Interviewer: The target is a SitI3 family protein from an unclassified Lentzea.

Target sequence: MALSYSLDIATTLPADQVARRLPVLPGDPEVTLGQLLEGVAVAEGTWVRVGPAKPRPWSVVESDLGFAPTVWVVFRLSKENDITRQLDAVVRRTVEVLDQVPGDAVLHFDYEVVWLVRRGGELSLNDRDDIWTPARLASVGQRPHRRGTPSFS

Starting minibinder: NVRDELFRRAMRILEAGLERGIGREELAEVFVERGLPDDIVKDALNNFFDEAFGGRDTSDIRREILDEFRRRARRRRR

Predicted complex (target, then binder):
Amino acid sequence: MALSYSLDIATTLPADQVARRLPVLPGDPEVTLGQLLEGVAVAEGTWVRVGPAKPRPWSVVESDLGFAPTVWVVFRLSKENDITRQLDAVVRRTVEVLDQVPGDAVLHFDYEVVWLVRRGGELSLNDRDDIWTPARLASVGQRPHRRGTPSFS
Amino acid sequence: NVRDELFRRAMRILEAGLERGIGREELAEVFVERGLPDDIVKDALNNFFDEAFGGRDTSDIRREILDEFRRRARRRRR
């Protein structure tokens, strides 16, 4: 897998303010705001970067999900460490940052598979159990949600 | 149509790799893995750099990615 997972958010917060709201998880090194904006490895070697989203005519988020992101958070997994643990952490970082950053959002794999959508404050999770394992559902915890997230295309 | 969708897919791959932080060596591999046609990859590279860089001279970067894609695509057709 050569590409990354992306959390795209339509928010009034600029990218640096979204970066400040990313959670610190066990095993994370100390990182600066500037490192998050340029890209940096965190626990398990997961590479994280936060940046401003630009309107693009090829955007599937706007065309297929109906909102225009203003900030993105990308996660590139390290092939040298356990993929399941890294994806579990991506989910945890996602739900926790979305507690701190209002607005419509999508977590997707490679612009192909939607994992999670928030629209109008309502959280929807993809209904695939191989995506939403018990561990990942535990990270969602008591947050209200439904299953059956729309797909791209 | 199908070709328009393939072009947009290539553009999204380029956005992820060049704007969000994936290095250009991974781009060629991704284009081959996704089975993108040569003419689509070439057109996407030209349009992406024109759109994203506003006509700045990027011909070396485009050529390097396209050449690596073509090299990898030839190996996969064996």
């Amino acid at each position: 897998m050569a590409l990354s997972y992306s959390l795209d958010i339509a928010t009034t917060l600029p990218a640096d303010q979204v970066a400040r709201r990313l959670p610190v998880l066990p095993g994370d090194p100390e990182v600066t705001l500037g490192q998050l904006l340029e890209g940096v490895a965190v626990a398990e070697g997961t590479w994280v970067r936060v940046g401003p989203a630009k309107p693009r005519p090829w955007s599937v988020v706007e065309s297929d999900l109906g909102f225009a992101p203003t900030v993105w958070v990308v996660f590139r997994l390290s092939k040298e460490n356990d993929i399941t643990r890294q994806l579990d952490a991506v989910v945890r970082r996602t739900v926790e940052v979305l507690d701190q950053v209002p607005g419509d959002a999508v977590l997707h794999f490679d612009y192909e598979v939607v994992w999670l959508v928030r629209r109008g404050g309502e959280l929807s999770l993809n209904d695939r159990d191989d995506i939403w394992t018990p561990a990942r559902l535990a990270s969602v915890g008591q947050r209200p949600h439904r299953r059956g997230t729309p797909s791209f295309s | 149509n199908v070709r328009d969708e393939l072009f947009r897919r290539a553009m999204r791959i380029l956005e992820a790799g060049l704007e969000r932080g994936i290095g250009r060596e991974e781009l060629a591999e991704v284009f081959v893995e996704r089975g993108l046609p040569d003419d689509i990859v070439k057109d996407a590279l030209n349009n992406f750099f024109d759109e994203a860089f506003g006509g700045r001279d990027t011909s070396d970067i485009r050529r390097e990615i396209l050449d690596e894609f073509r090299r990898r695509a030839r190996r996969r057709r064996r």

Designer: All structures and effects here are computed predictions, plausible but unconfirmed by measurement.

Interviewer: First come the binder changes E15D and R20D. Glu15 hydrogen-bonds to target Trp58, while Arg20 contacts target Ser6, Asp8, Arg49, Trp72, Val74 and Tyr111.

Designer: The mutant is predicted to bind far worse, with no reliable placement. The short aspartates probably cannot cover the same ground.

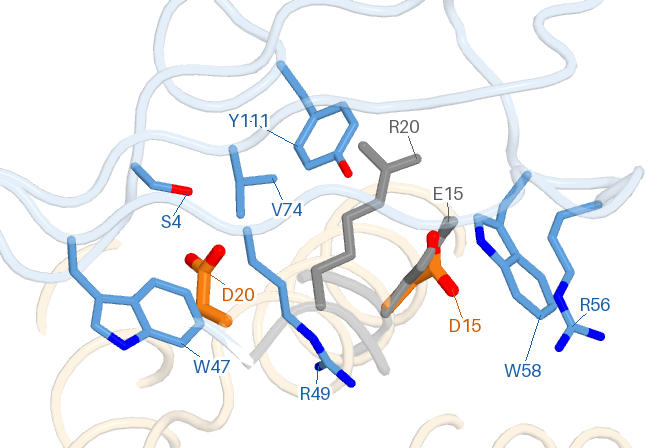
R20D and E15D overlaid on the starting pose near target Arg49 and Trp58, with old side chains gray, new ones orange and target residues blue. Each close-up shows one of several predicted models, with close polar atoms joined by dashes; only those that persist from model to model count as bonds in the text.

Interviewer: What about E19R, V30I and R34K? Glu19 contacts target Arg49 and Arg56, Val30 touches target Ala2 and Leu3, and Arg34 pairs with target Asp110 and Glu112.

Designer: This is a better predicted binder and becomes the template for further changes. Arg19 keeps the backbone bond to target Arg49 and lies against Trp72, Ile30 meets target Met1, and Lys34 retains target Glu112. The pose shifts, costing Arg20 several bonds but pairing Glu15 with target Arg56. That overall refit may explain the gain.

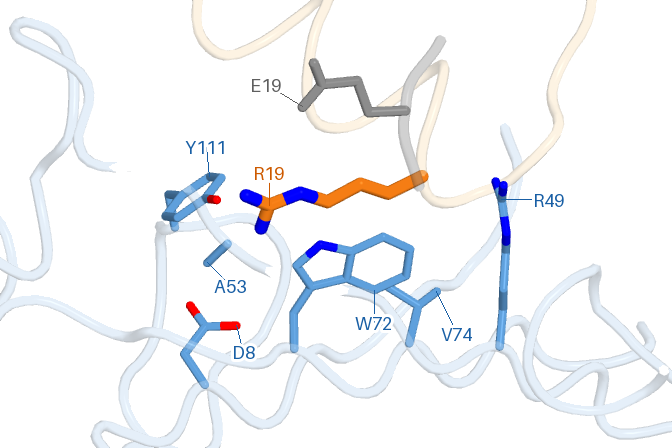
E19R near target Arg49 and Trp72, with the old binder overlaid on the new pose.

Interviewer: And A16L, F31L and E51Y? Ala16 grazes target Tyr111, Phe31 has no lasting contact, and Glu51 brushes target Arg56.

Designer: Predicted to bind better, this becomes the template. Leu16 rests against target Asp110 and Tyr111, Tyr51 meets target Trp58, and Leu31 stays off the interface. Fuller packing around the two aromatic rings probably helps, though no change is isolated.

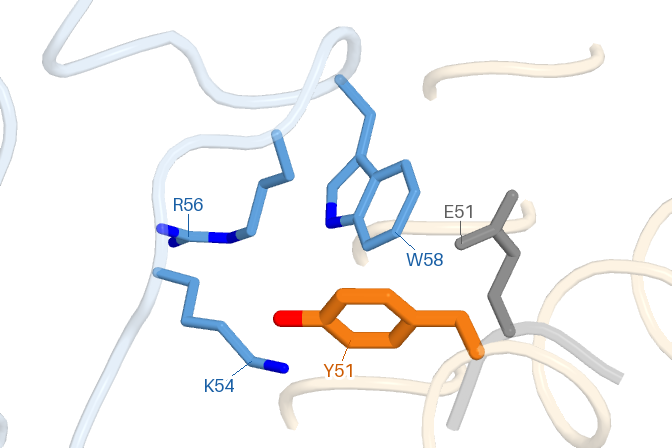
E51Y near target Arg56 and Trp58.

Interviewer: Take R8G, R12H and E15A. All three old residues touch target Trp58; Arg12 also reaches target Val60 and Tyr111, and Glu15 target Arg56 and Tyr111.

Designer: That gives a far poorer predicted binder without a dependable pose, likely because the cluster around target Trp58 is dismantled.

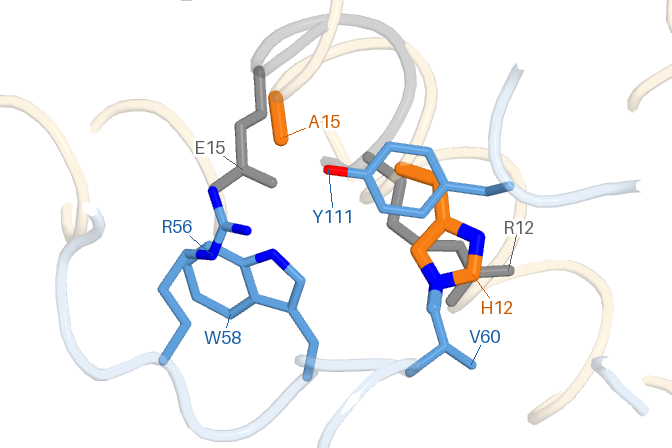
R12H and E15A near target Trp58 and Tyr111.

Interviewer: Suppose the same Arg12 and Glu15 undergo R12M and E15S.

Designer: The mutant is predicted to bind far worse. Met12 preserves the packing but loses the bond to target Trp58's backbone, and Ser15 only grazes that residue. Packing alone seems insufficient here.

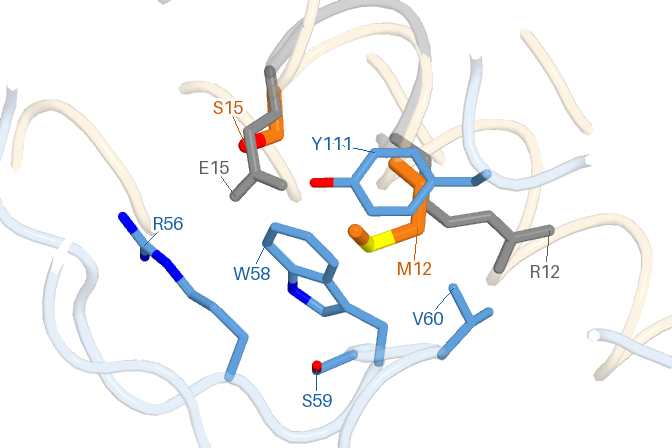
R12M and E15S near target Arg56, Trp58 and Val60.

Interviewer: How about E15D, R19H and E26K? Glu15 pairs with target Arg56, Arg19 contacts target Asp8, Arg49, Trp72 and Tyr111, and Glu26 bonds to target Ala2's backbone.

Designer: It is a much poorer predicted binder, and its placement is uncertain. Two shortened side chains and a charge reversal may disrupt several polar links together.

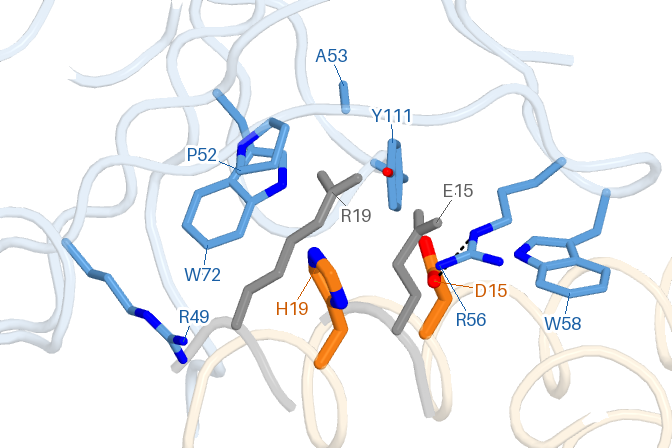
R19H and E15D near target Arg56 and Trp72.

Interviewer: Next, M11R, R19E and Y51E. Met11 and Tyr51 touch target Trp58, and Arg19 pairs with target Asp8.

Designer: This is predicted to bind far worse, with no convincing pose. Both glutamates were in the starting design, so restoring them plausibly undoes earlier packing gains, while Arg11 replaces a nonpolar contact.

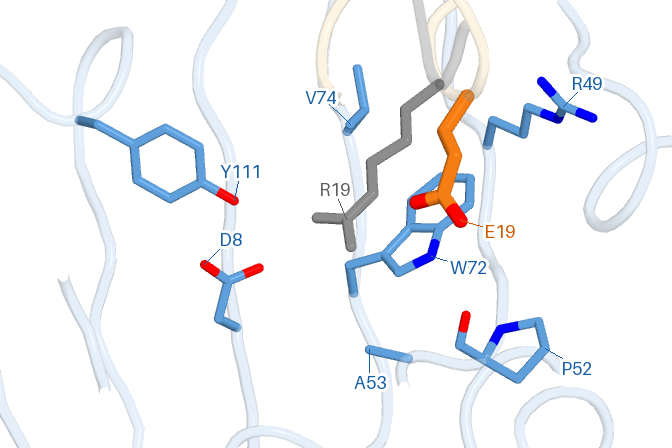
R19E overlaid on the template pose near target Asp8 and Trp72.

Interviewer: What of R8T, L18N and I22V? Arg8 touches target Trp58, Leu18's backbone bonds to target Arg49, and Ile22 skims target Arg76.

Designer: A far poorer predicted binder results. Thr8 and Asn18 keep those contacts, while Val22 loses its own. The cost may be indirect, since Glu15 stops packing against target Trp58 and Lys34 loses target Glu112.

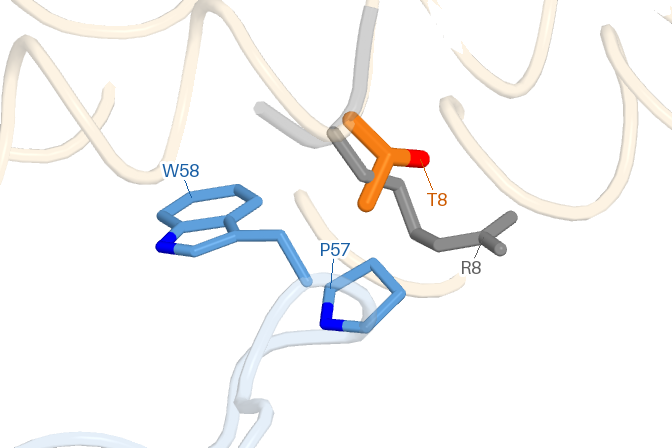
R8T near target Pro57 and Trp58.

Interviewer: And R19E with R20Y? Arg19 pairs with target Asp8, and Arg20 now contacts target Ser4, Arg76 and Asp110.

Designer: The mutant is predicted to bind much worse and cannot be placed reliably. Removing two positive charges beside target aspartates, while adding acid and bulk, probably spoils the fit.

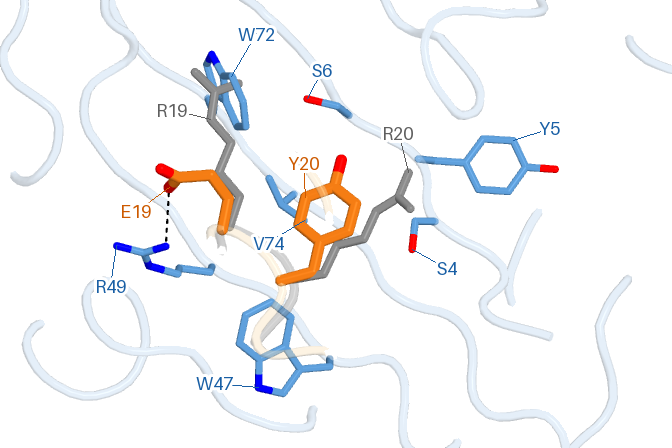
R20Y and R19E near target Ser4 and Trp72.

Interviewer: Consider E15W and E26W. Glu15 bonds to target Arg56, Trp58 and Tyr111, and Glu26 to target Ala2.

Designer: It is a far poorer predicted binder, with no clear pose. Tryptophan cannot reproduce Glu15's salt bridge and may crowd the site.

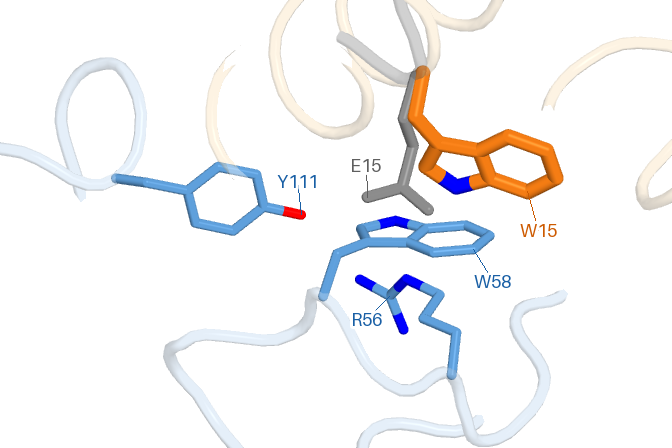
E15W overlaid on the template pose near target Arg56 and Trp58.

Interviewer: What happens with R8Q, E15D and R19L? Arg8 and Glu15 touch target Trp58, and Arg19 bonds to target Asp8, Arg49 and Tyr111.

Designer: This one is predicted to bind far worse. Gln8 retains its packing and Asp15 still bonds to target Arg56 and Trp58, but Leu19 makes only glancing contacts. Losing Arg19's network is a likely contributor.

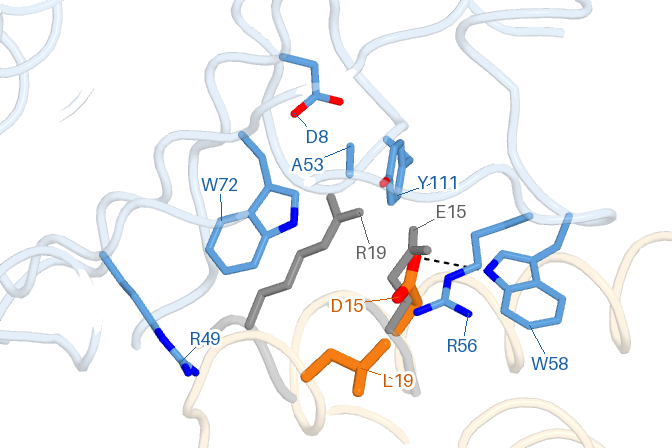
R19L and E15D near target Asp8, Arg56 and Trp58.

Interviewer: Now R20G and F48N. Arg20 contacts target Ser4, Arg76 and Asp110, while Phe48 brushes target Trp58.

Designer: The mutant is a poorer predicted binder. Gly20 keeps only the backbone bond to target Arg76, and Asn48 makes no steady contact. Glycine may also loosen the first helix.

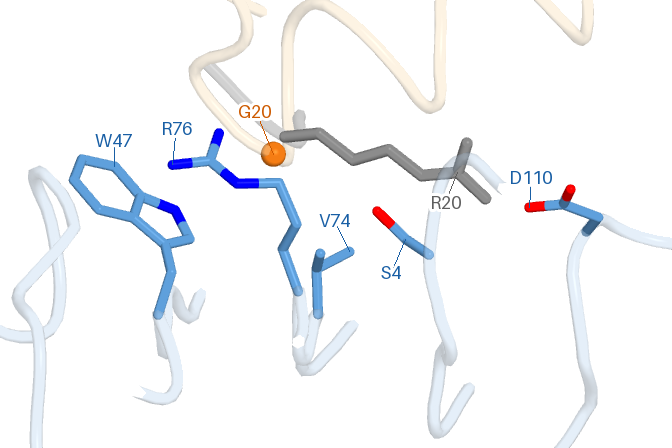
R20G near target Ser4, Arg76 and Asp110.

Interviewer: How do R8T, M11I and R19Q fare? Arg8 and Met11 lie against target Trp58, and Arg19 reaches target Asp8 and Trp72.

Designer: They give a far poorer predicted binder with no trustworthy pose. Threonine and isoleucine branch near the backbone and may strain the helix, while glutamine lacks arginine's reach and charge.

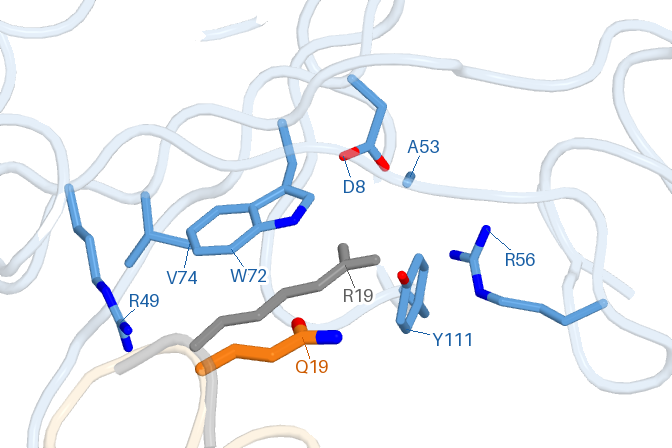
R19Q overlaid on the template pose near target Asp8 and Trp72.

Interviewer: And M11L with R12K? Met11 touches target Trp58; Arg12 bonds to that residue's backbone and lies against it and target Val60 and Tyr111.

Designer: It is predicted to bind far worse. Leu11 keeps its contact, but Lys12 loses target Trp58, holding only Val60 and Tyr111. This suggests that arginine's broad, hydrogen-bonding tip matters beyond its charge.

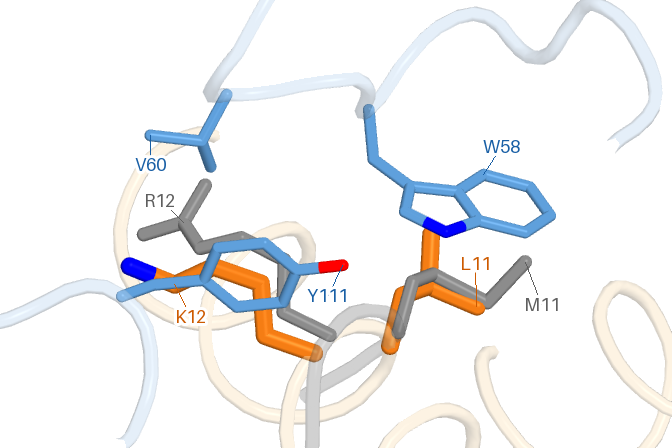
R12K and M11L near target Trp58, Val60 and Tyr111.

Interviewer: Take R8Q, E15K and E33M. Arg8 touches target Trp58, Glu15 pairs with target Arg56, and Glu33 grazes target Met1.

Designer: That is a much poorer predicted binder, with its position unresolved. Lys15 would probably repel target Arg56.

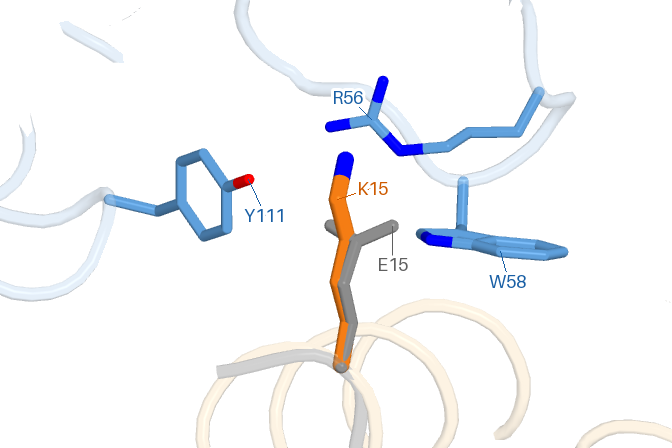
E15K overlaid on the template pose near target Arg56 and Trp58.

Interviewer: What about R20A and A52V? Arg20 contacts target Ser4, Arg76 and Asp110, and Ala52 has no stable contact.

Designer: The mutant is predicted to bind better and becomes the template. Ala20 keeps the backbone bond to target Arg76, and Val52 skims target Arg56. Ile13 and Leu16 gain target Leu3, while Arg19 gains target Val74 but loses Asp8. Alanine may let the helix settle closer without glycine's flexibility, though Val52 could contribute.

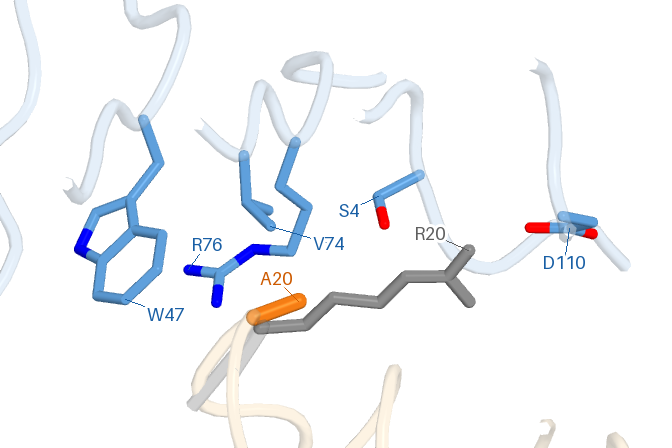
R20A near target Ser4, Val74 and Arg76.

Interviewer: Next, R8K, L18F and E26I. Arg8 touches target Trp58, Leu18's backbone bonds to target Arg49, and Glu26 now contacts target Met1 and Lys79.

Designer: This is a far poorer predicted binder. Lys8 and Phe18 preserve their contacts, but Ile26 only brushes target Met1. Losing the salt bridge to target Lys79 and some packing against Leu3 may be responsible.

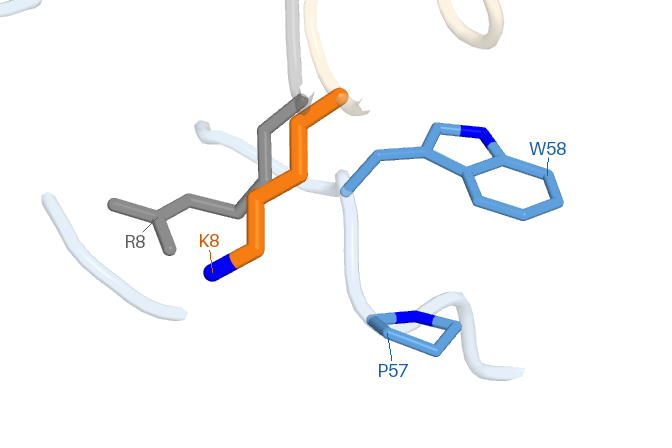
R8K near target Pro57 and Trp58.

Interviewer: And A20L, I30W and F48Q? Ala20's backbone bonds to target Arg76, Ile30 touches target Met1 and Leu3, and Phe48 meets target Trp58.

Designer: It is predicted to bind worse. Leu20 instead meets target Ser4 and Val74, Trp30 moves to target Ala2, and Gln48 hardly reaches target Trp58. Added bulk may prop the binder away, as Ile13 and Leu16 lose target Leu3.

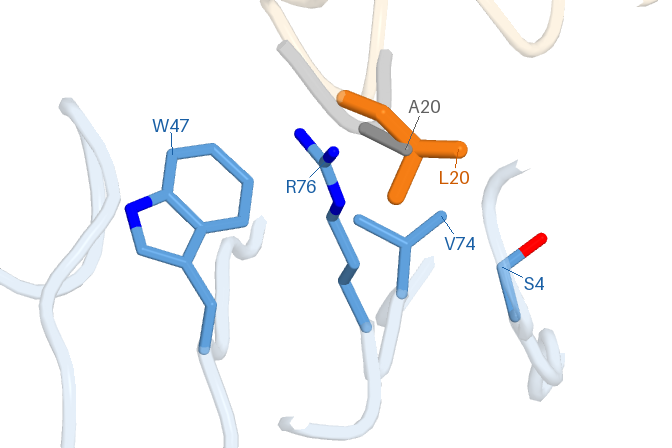
A20L near target Ser4, Val74 and Arg76.

Interviewer: How about L16I, R19Y and E26P? Leu16 touches target Leu3, Asp110 and Tyr111; Arg19 contacts target Arg49, Trp72, Val74 and Tyr111; Glu26 meets target Met1 and Lys79.

Designer: The mutant is predicted to bind far worse. Ile16 and Tyr19 both make extensive contacts, including with target Trp72, so their contacts do not explain it. Pro26 loses its partners and may distort the second helix.

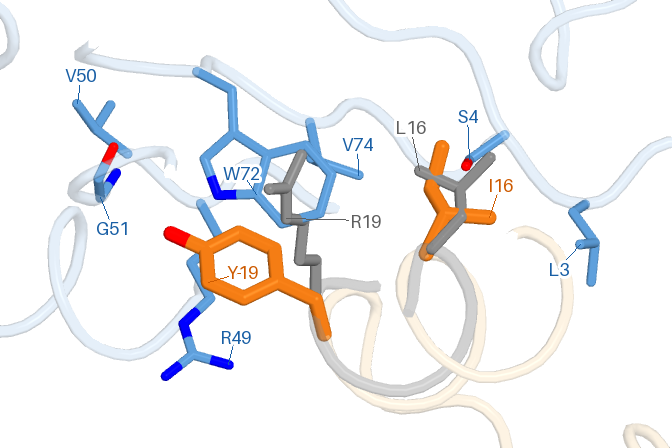
R19Y and L16I near target Leu3, Arg49 and Trp72.

Interviewer: Which design is best overall?

Designer: The template carrying A16L, E19R, R20A, V30I, F31L, R34K, E51Y and A52V. It is a far better predicted binder than the start, with a confidently modelled interface.

Final sequence: NVRDELFRRAMRILELGLRAGIGREELAEILVEKGLPDDIVKDALNNFFDYVFGGRDTSDIRREILDEFRRRARRRRR

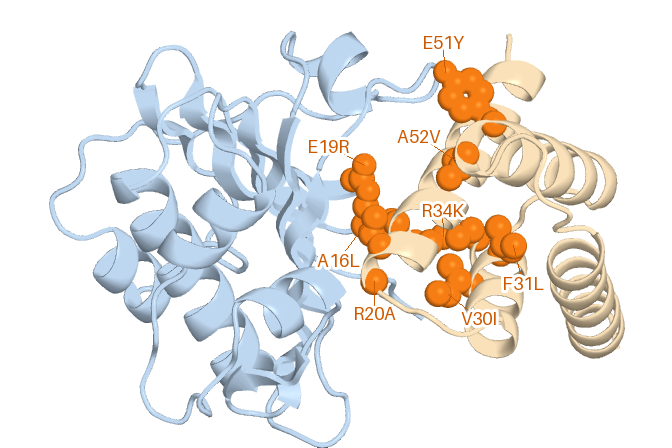
The final complex, with the target pale blue, the binder pale orange and side chains that differ from the start as orange spheres.

Interviewer: What does this target want from a binder?

Designer: The predictions favor a first helix that combines packing with precise polar bonds. Binder Arg12 bonds to target Trp58's backbone, Glu15 pairs with target Arg56, and Arg19 stretches across target Trp72 and Val74. Binder Arg8, Met11, Phe48 and Tyr51 surround target Trp58 with long or aromatic side chains.

They also favor nonpolar binder residues at 13, 16, 22 and 30 around target Leu3, and a small alanine at 20, whose backbone meets target Arg76. At the edges, binder Glu26 complements target Lys79, and Lys34 complements target Asp110 and Glu112.

Because the changes come in groups, individual preferences remain inferences. Still, every mutant replacing binder Arg12, Glu15 or Arg19 is predicted to bind far worse, even with similar side chains, as is every one replacing Arg8 or Glu26. The predictions favor keeping those residues and avoiding glycine or proline in the contacting helices, or added bulk at positions 20 and 30.